A minibinder for S-adenosylmethionine decarboxylase proenzyme

The target, from Candidatus Methanosuratincola, possibly one domain of the protein: MKELGRHFIFELFGCDPKALDDIQGIEEAMERGALESGLTILGRVFHRFSPQGVTGVLVVAESHVSIHTWPELGYAALDVFTCGKNTDPMKVFSRIAELLKPASNSVVEMKRGVLCAGEVGK

The starting binder, 78 residues long: GEELKEAALEDMLDMFLDVAEAFLGHGDVSDKELKKFTKRFVKLFVKVYRNDPDYPDLADIDEDELTDFFLDEARALR

Predicted structure:
């Protein structure tokens, strides 16, 4: 395998409902966390649902970062996909957690060799 | 070539569908909301790849056709 992709799935529980609906704050926290993680941001799409809740995606080099929030549940799901070996996805989580103030969280890391391997076209 | 373009489009679709599945989990998401999000997502992807020297064949992508394709695939998740 030429390079392994890393997929971090963060679940954030007991978050501040107002912060979970703050699309501008969420976008700013994600972008700052991504930059501090060593990710190169290529673009972004953020959407706020009626009556509440946010979905956001940052497209980064060869991967992406996404967040989905449910203020009515106090819950957010944050996904960080990266192929970079000099990245620190925990910094995306840290900035989001600073905003959302979760009471608890969980994280799972999956290794995704197929997404970043130079052998995909073989 | 056509094989590289097809593989890149499949990767884009996979990423979109992962996001769309969670997007649709926000309760009663209207078809209009889904279409708006899909259009913005496709526009972002086209912008990112239009000038990428590794994917020259993607510069010719019709945004409206790609949006319709992605949207049809997302509707199948409902």
């Amino acid at each position: 395998m030429k390079e392994l992709g890393r997929h971090f799935i963060f679940e954030l529980f007991g978050c501040d409902p107002k912060a979970l609906d703050d699309i501008q704050g969420i976008e700013e926290a994600m972008e700052r966390g991504a930059l501090e993680s060593g990710l190169t941001i290529l673009g972004r799409v953020f959407h706020r649902f009626s009556p509440q809740g946010v979905t956001g995606v940052l497209v980064v080099a060869e991967s992406h970062v996404s967040i989905h929030t449910w203020p009515e549940l106090g819950y957010a799901a944050l996904d960080v996909f990266t192929c970079g070996k000099n990245t620190d996805p925990m910094k995306v989580f840290s900035r989001i957690a600073e905003l959302l103030k979760p009471a608890s969280n969980s994280v799972v890391e999956m290794k995704r060799g197929v997404l970043c391997a130079g052998e995909v076209g073989k | 070539g056509e094989e590289l373009k097809e593989a890149a489009l499949e990767d884009m679709l996979d990423m979109f569908l992962d996001v769309a599945e969670a997007f649709l989990g926000h309760g009663d998401v209207s078809d209009k909301e889904l279409k708006k999000f899909t259009k913005r997502f496709v526009k972002l992807f086209v912008k990112v790849y239009r000038n990428d020297p590794d994917y020259p064949d993607l510069a010719d992508i019709d945004e409206d056709e790609l949006t319709d394709f992605f949207l049809d695939e997302a509707r199948a998740l409902r």

The site is mainly a face of target strands, with hydrophobic L42, V45, V57 and V59 alongside T55, H47, H64, H68, W70 and the loop residue F49. The binder lays its first two helices across it and begins as the working design. All structures and outcomes here are computational predictions, presumably sensible estimates but not measured results.

1. E33->D, in binder helix 2, is disfavored by the calculation. E33 rests against target H47 and hydrogen-bonds to it, whereas the variant has no reliable placement. Aspartate keeps the charge but is a carbon shorter, so it may reach H47 less easily.

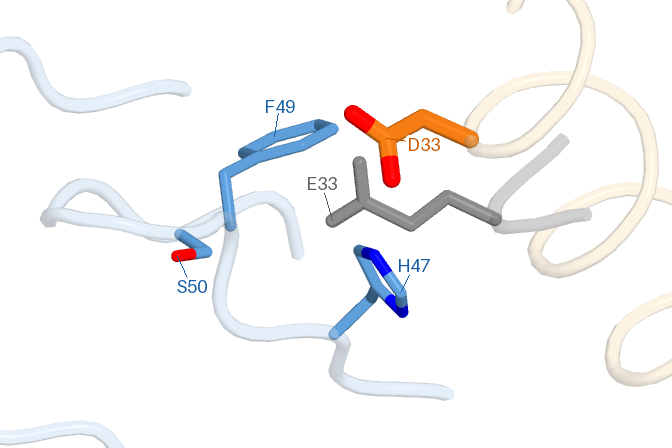
E33->D near target H47, F49 and S50, with the old side chain gray, the new one orange and target residues blue. Only one of the repeated predictions is pictured each time, with dashes for its possible hydrogen bonds; the text goes by what most predictions agree on, which may be fewer bonds.

2. E33->Y is predicted to diminish binding sharply. The model cannot settle on a bound arrangement. A bulky, neutral ring is presumably a poor stand-in for the carboxylate beside target H47.

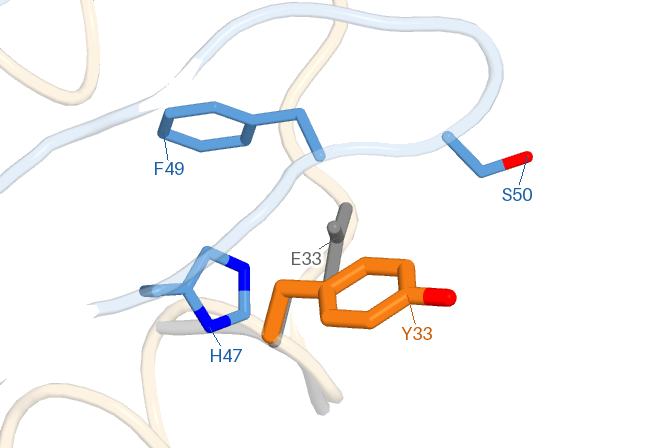
E33->Y laid onto the earlier design's pose, near target H47, F49 and S50.

3. With V29->L, in the loop between the two helices, the binder is less likely to bind, by the model. V29 touches target F49. Leucine is also hydrophobic but longer and may fit less well, though the uncertain pose leaves this open.

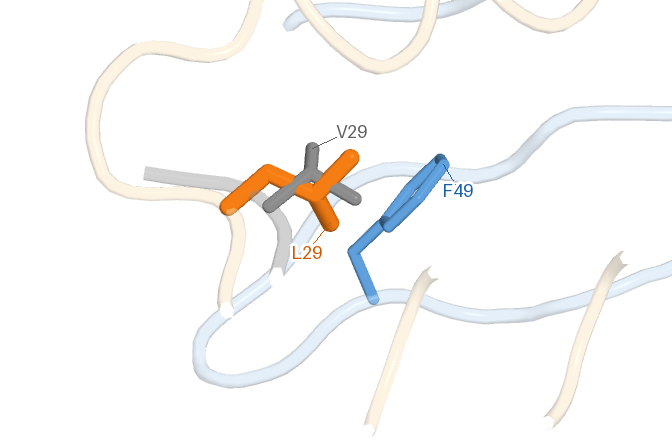
V29->L beside target F49.

4. The calculation disfavors F37->V, in helix 2. The ring of F37 covers target V45 and T55, and the variant docks unconvincingly. Valine probably leaves too much of that surface uncovered.

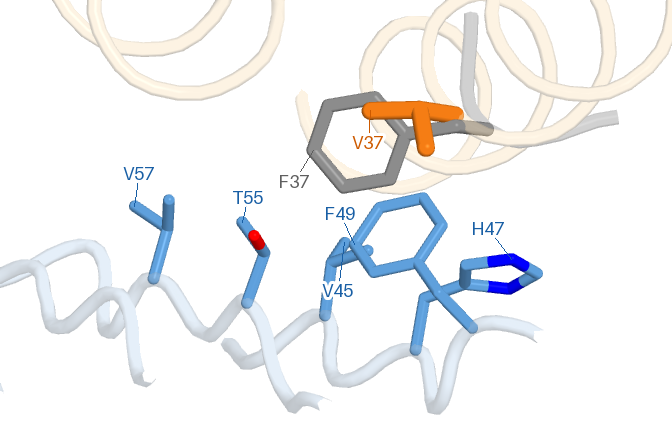
F37->V with target V45, H47, F49, T55 and V57.

5. V48->I, further along helix 2, is predicted to boost binding. Valine touches target L42; isoleucine keeps that contact and also reaches V59. Its extra carbon seems to fill out this hydrophobic patch, and the candidate becomes the working design.

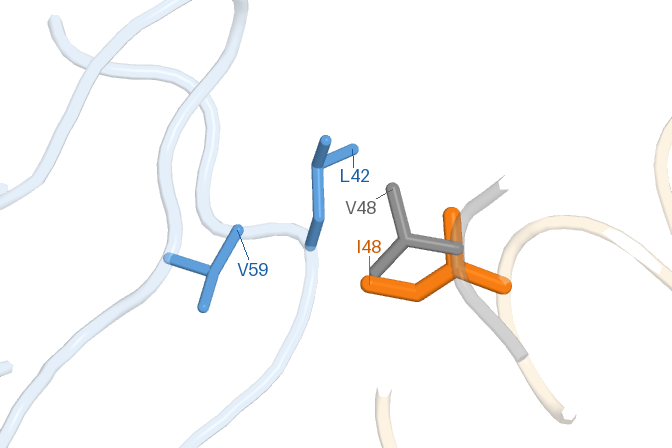
V48->I against target L42 and V59.

6. L44->F, in helix 2, is strongly disfavored by the calculation. Binder L44 nestles against target G43, R44, V45 and V59, while phenylalanine yields no trustworthy complex. A rigid ring may be too large so close to the strand.

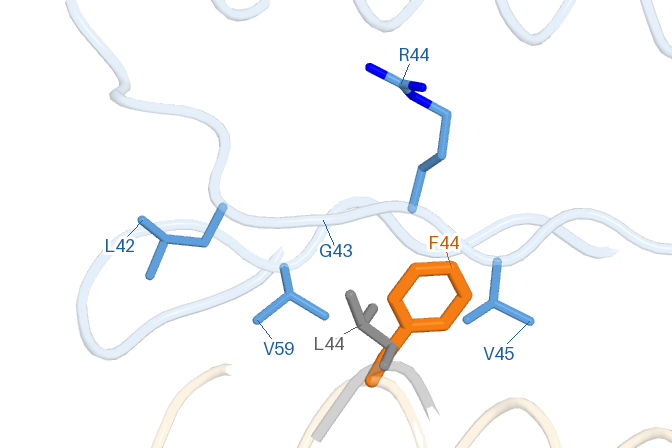
L44->F with target L42, G43, R44, V45 and V59.

7. Together, M15->W, V19->H and E33->Y make the candidate far less likely to bind, by the model. In helix 1, M15 meets target S63 and H64, and V19 meets V57; E33 lies against H47. No dependable pose survives. E33->Y was already costly alone, so the other two substitutions cannot be judged.

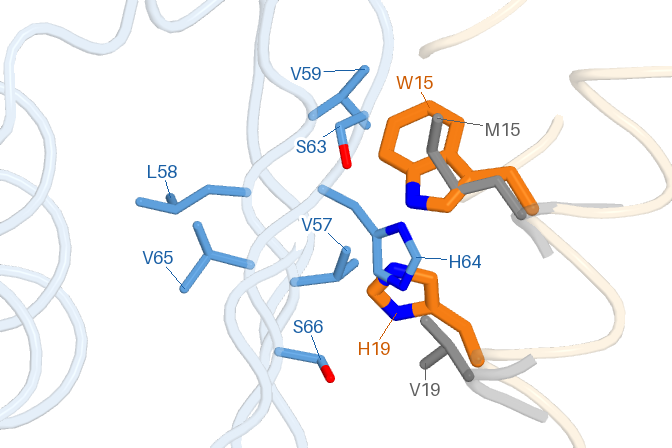
M15->W and V19->H laid onto the earlier design's pose, near target V57, V59, S63 and H64.

8. The calculation favors A22->G, in helix 1. Alanine sits against target H68, whereas glycine only grazes T55, H68 and W70. Glycine usually destabilizes a helix, and these contacts do not explain the gain, although losing the methyl group might relieve crowding. G22 joins I48 in the working design.

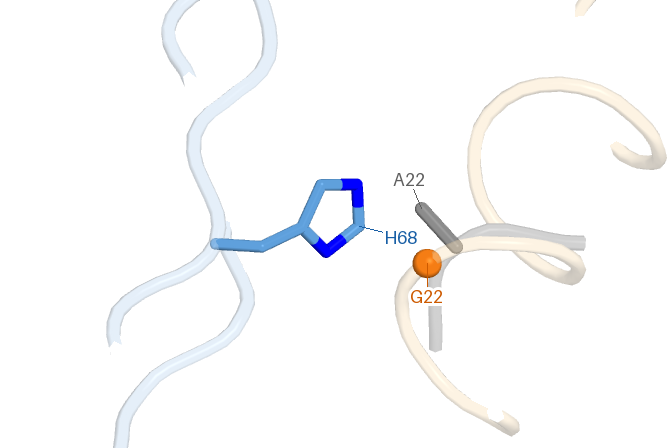
A22->G beside target H68.

9. A7->V, V19->L and F23->Y, all in helix 1, are predicted to diminish binding greatly. A7 has no lasting target contact, V19 touches target V57, and F23 lies among H47, F49 and T55. The variant cannot be placed reliably. A longer side chain at 19 or a buried hydroxyl at 23 could be responsible, but neither is tested alone.

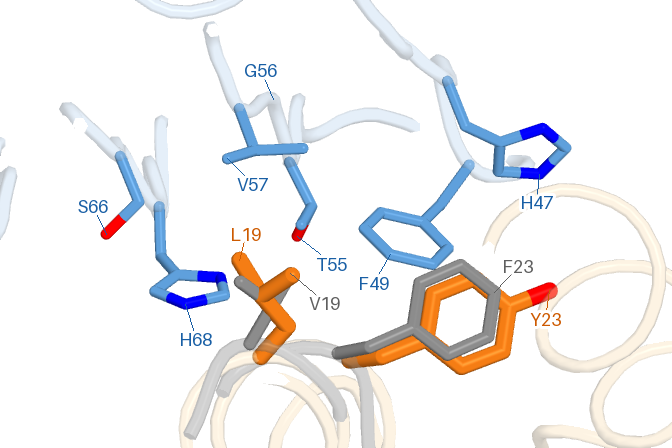
V19->L and F23->Y near target H47, F49, T55 and V57.

10. E33->D, now alongside G22 and I48, leaves predicted binding about unchanged. Glutamate touches target H47 and F49 and hydrogen-bonds to H47; aspartate keeps only the H47 contact, without the bond. The improved interface perhaps absorbs a loss that mattered in candidate 1. E33 stays.

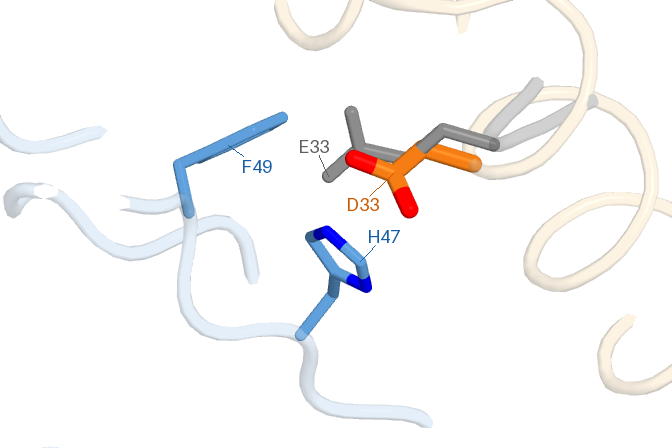
E33->D with target H47 and F49.

11. The combination of L4->N, H26->L and F37->Q is heavily disfavored by the calculation. In helix 1, L4 has no regular target partner, while H26 meets target F49, G53 and W70. F37 covers V45, H47 and T55. The resulting pose is unreliable. Losing the ring at 37 is a suspect, given candidate 4, but the effects cannot be separated.

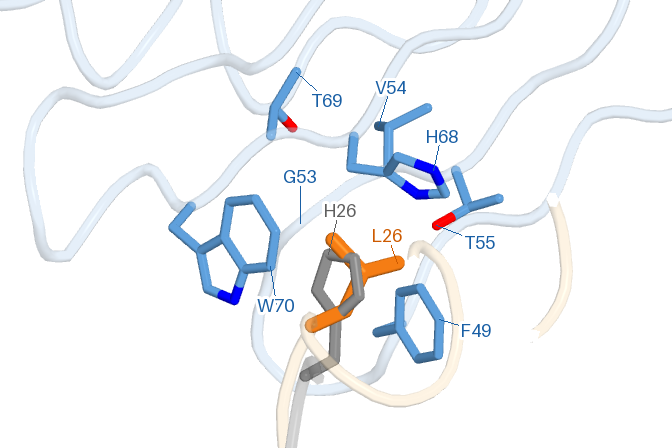
H26->L laid onto the earlier design's pose, near target F49, G53 and W70.

12. With H26->R, the binder is about as likely to bind as before, by the model. Arginine keeps histidine's contacts with target F49, G53 and W70 and adds a hydrogen bond to the T69 backbone. That bond may only repay the cost of ordering a flexible side chain. The working design is unchanged.

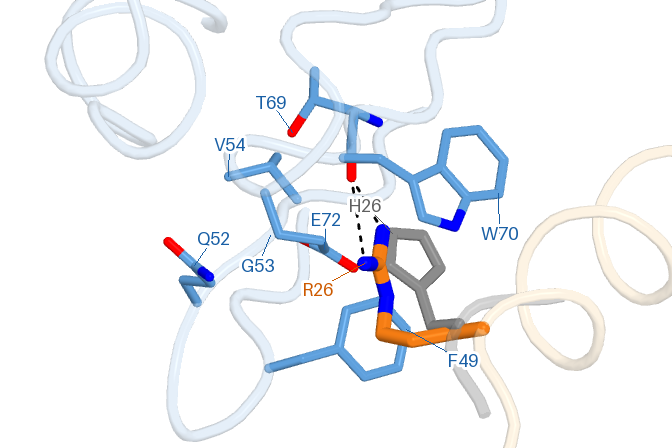
H26->R with target F49, G53, T69 and W70.

13. The calculation is indifferent to D54->T, in a binder loop. Neither residue touches the target consistently, which fits the lack of effect. The working design keeps D54.

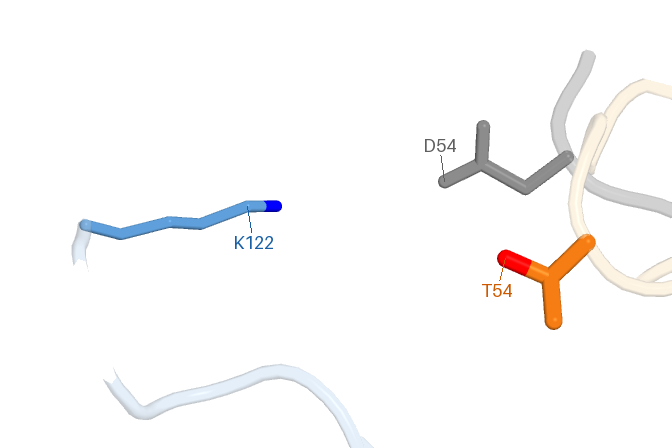
D54->T with target K122.

14. G1->S, M15->I and H26->R together are predicted to boost binding. Position 1, at the chain's start, stays clear of the target. I15 retains target S63 and H64 but gives up V59, which binder M12 and F41 now touch. R26 keeps F49 and W70, loses G53, and hydrogen-bonds to T55 and the backbones of V54 and T69. Arginine alone was neutral, so the gain may lie in repacking, richer hydrogen bonding or both. All three substitutions enter the working design.

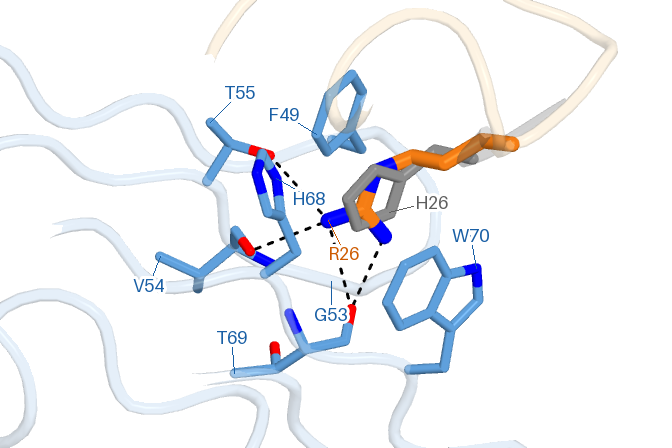
H26->R with target F49, V54, T55, T69 and W70.

15. A candidate carrying D18->L, F23->L and D52->N is less likely to bind, by the model. In helix 1, L18 removes a like charge near target D79 but forfeits the hydrogen bond to H64, which it merely brushes. L23 keeps target F49 and T55 but loses H47. Loop position 52 stays off the interface. Binder E33 gains a hydrogen bond to the target's S50 backbone but no longer rests against H47, and binder F41 loses V59. The losses apparently dominate, though no single substitution can be blamed.

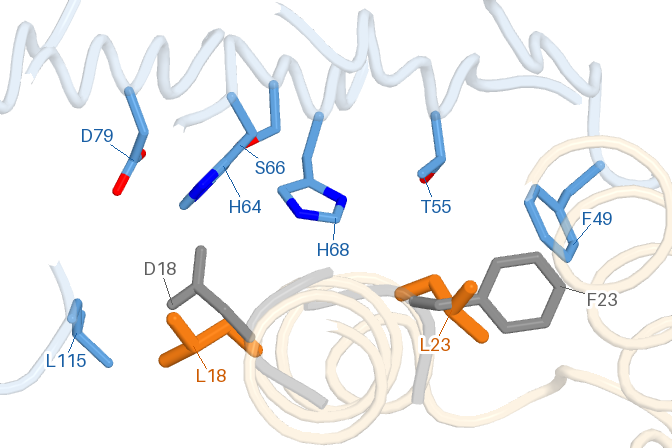
F23->L and D18->L near target F49, T55, H64 and D79.

16. G22->Y is disfavored by the calculation. Glycine only skims target H68 and W70, while tyrosine presses against both and reaches A77. However, binder D18 loses its hydrogen bond to H64. The ring may nudge helix 1 out of place, so added contact need not help. G22 is retained.

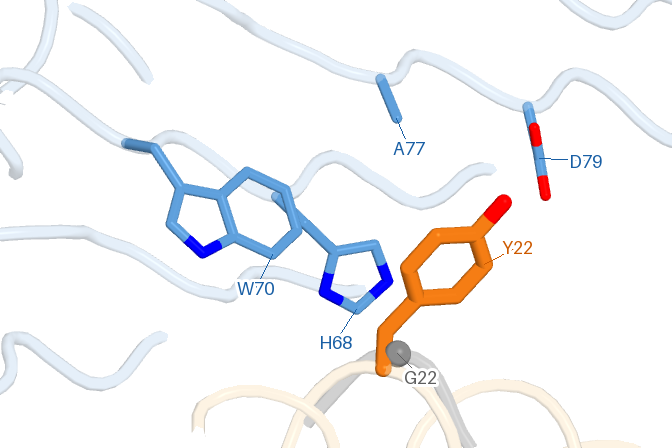
G22->Y with target H68, W70, A77 and D79.

17. R26->Q, E33->R and L44->K are predicted to diminish binding severely. They replace the arginine bonded to target V54, T55 and T69, reverse the charge beside H47, and put a charge by hydrophobic V45 and V59. Any of these could explain why no credible pose emerges.

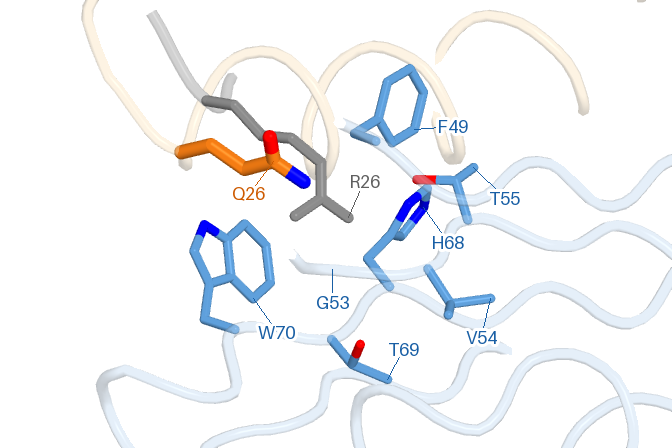
R26->Q with target F49, V54, T55, T69 and W70.

The best design overall is candidate 14, carrying G1->S, M15->I, A22->G, H26->R and V48->I. It has a confidently modelled interface and is far more likely to bind than the start, by the model.

Its sequence: SEELKEAALEDMLDIFLDVAEGFLGRGDVSDKELKKFTKRFVKLFVKIYRNDPDYPDLADIDEDELTDFFLDEARALR

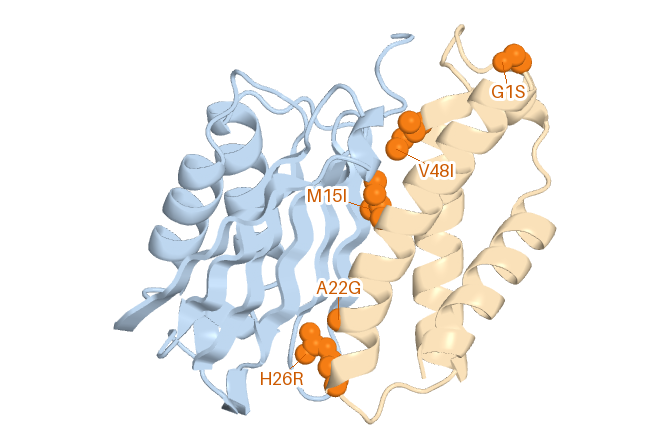
The final complex, with the target pale blue, the binder pale orange and side chains that differ from the start as orange spheres.

The predictions favor closely fitted hydrophobic side chains over the target's strands. Binder L44 and I48 cover the patch around target L42 and V59, F37 covers V45 and T55, and V19 and F41 meet V57. Binder F23 and V29 lie against target F49, while I15 sits by S63 and H64. Opposite target H68, position 22 does best as glycine among the residues tried.

Around this core, the favored design places polar partners: binder D18 for target H64, E33 for H47, R40 for the F46 backbone, and R26 for T55 and the nearby backbone. Arginine at 26 is favored only in combination, and aspartate at 33 is tolerated only in the improved background.

The calculations argue against large rings at binder positions 22, 33 and 44, leucine at 29, and shrinking F37. Replacing F23 or putting a charge at 44 also looks risky, though both appear only alongside other substitutions.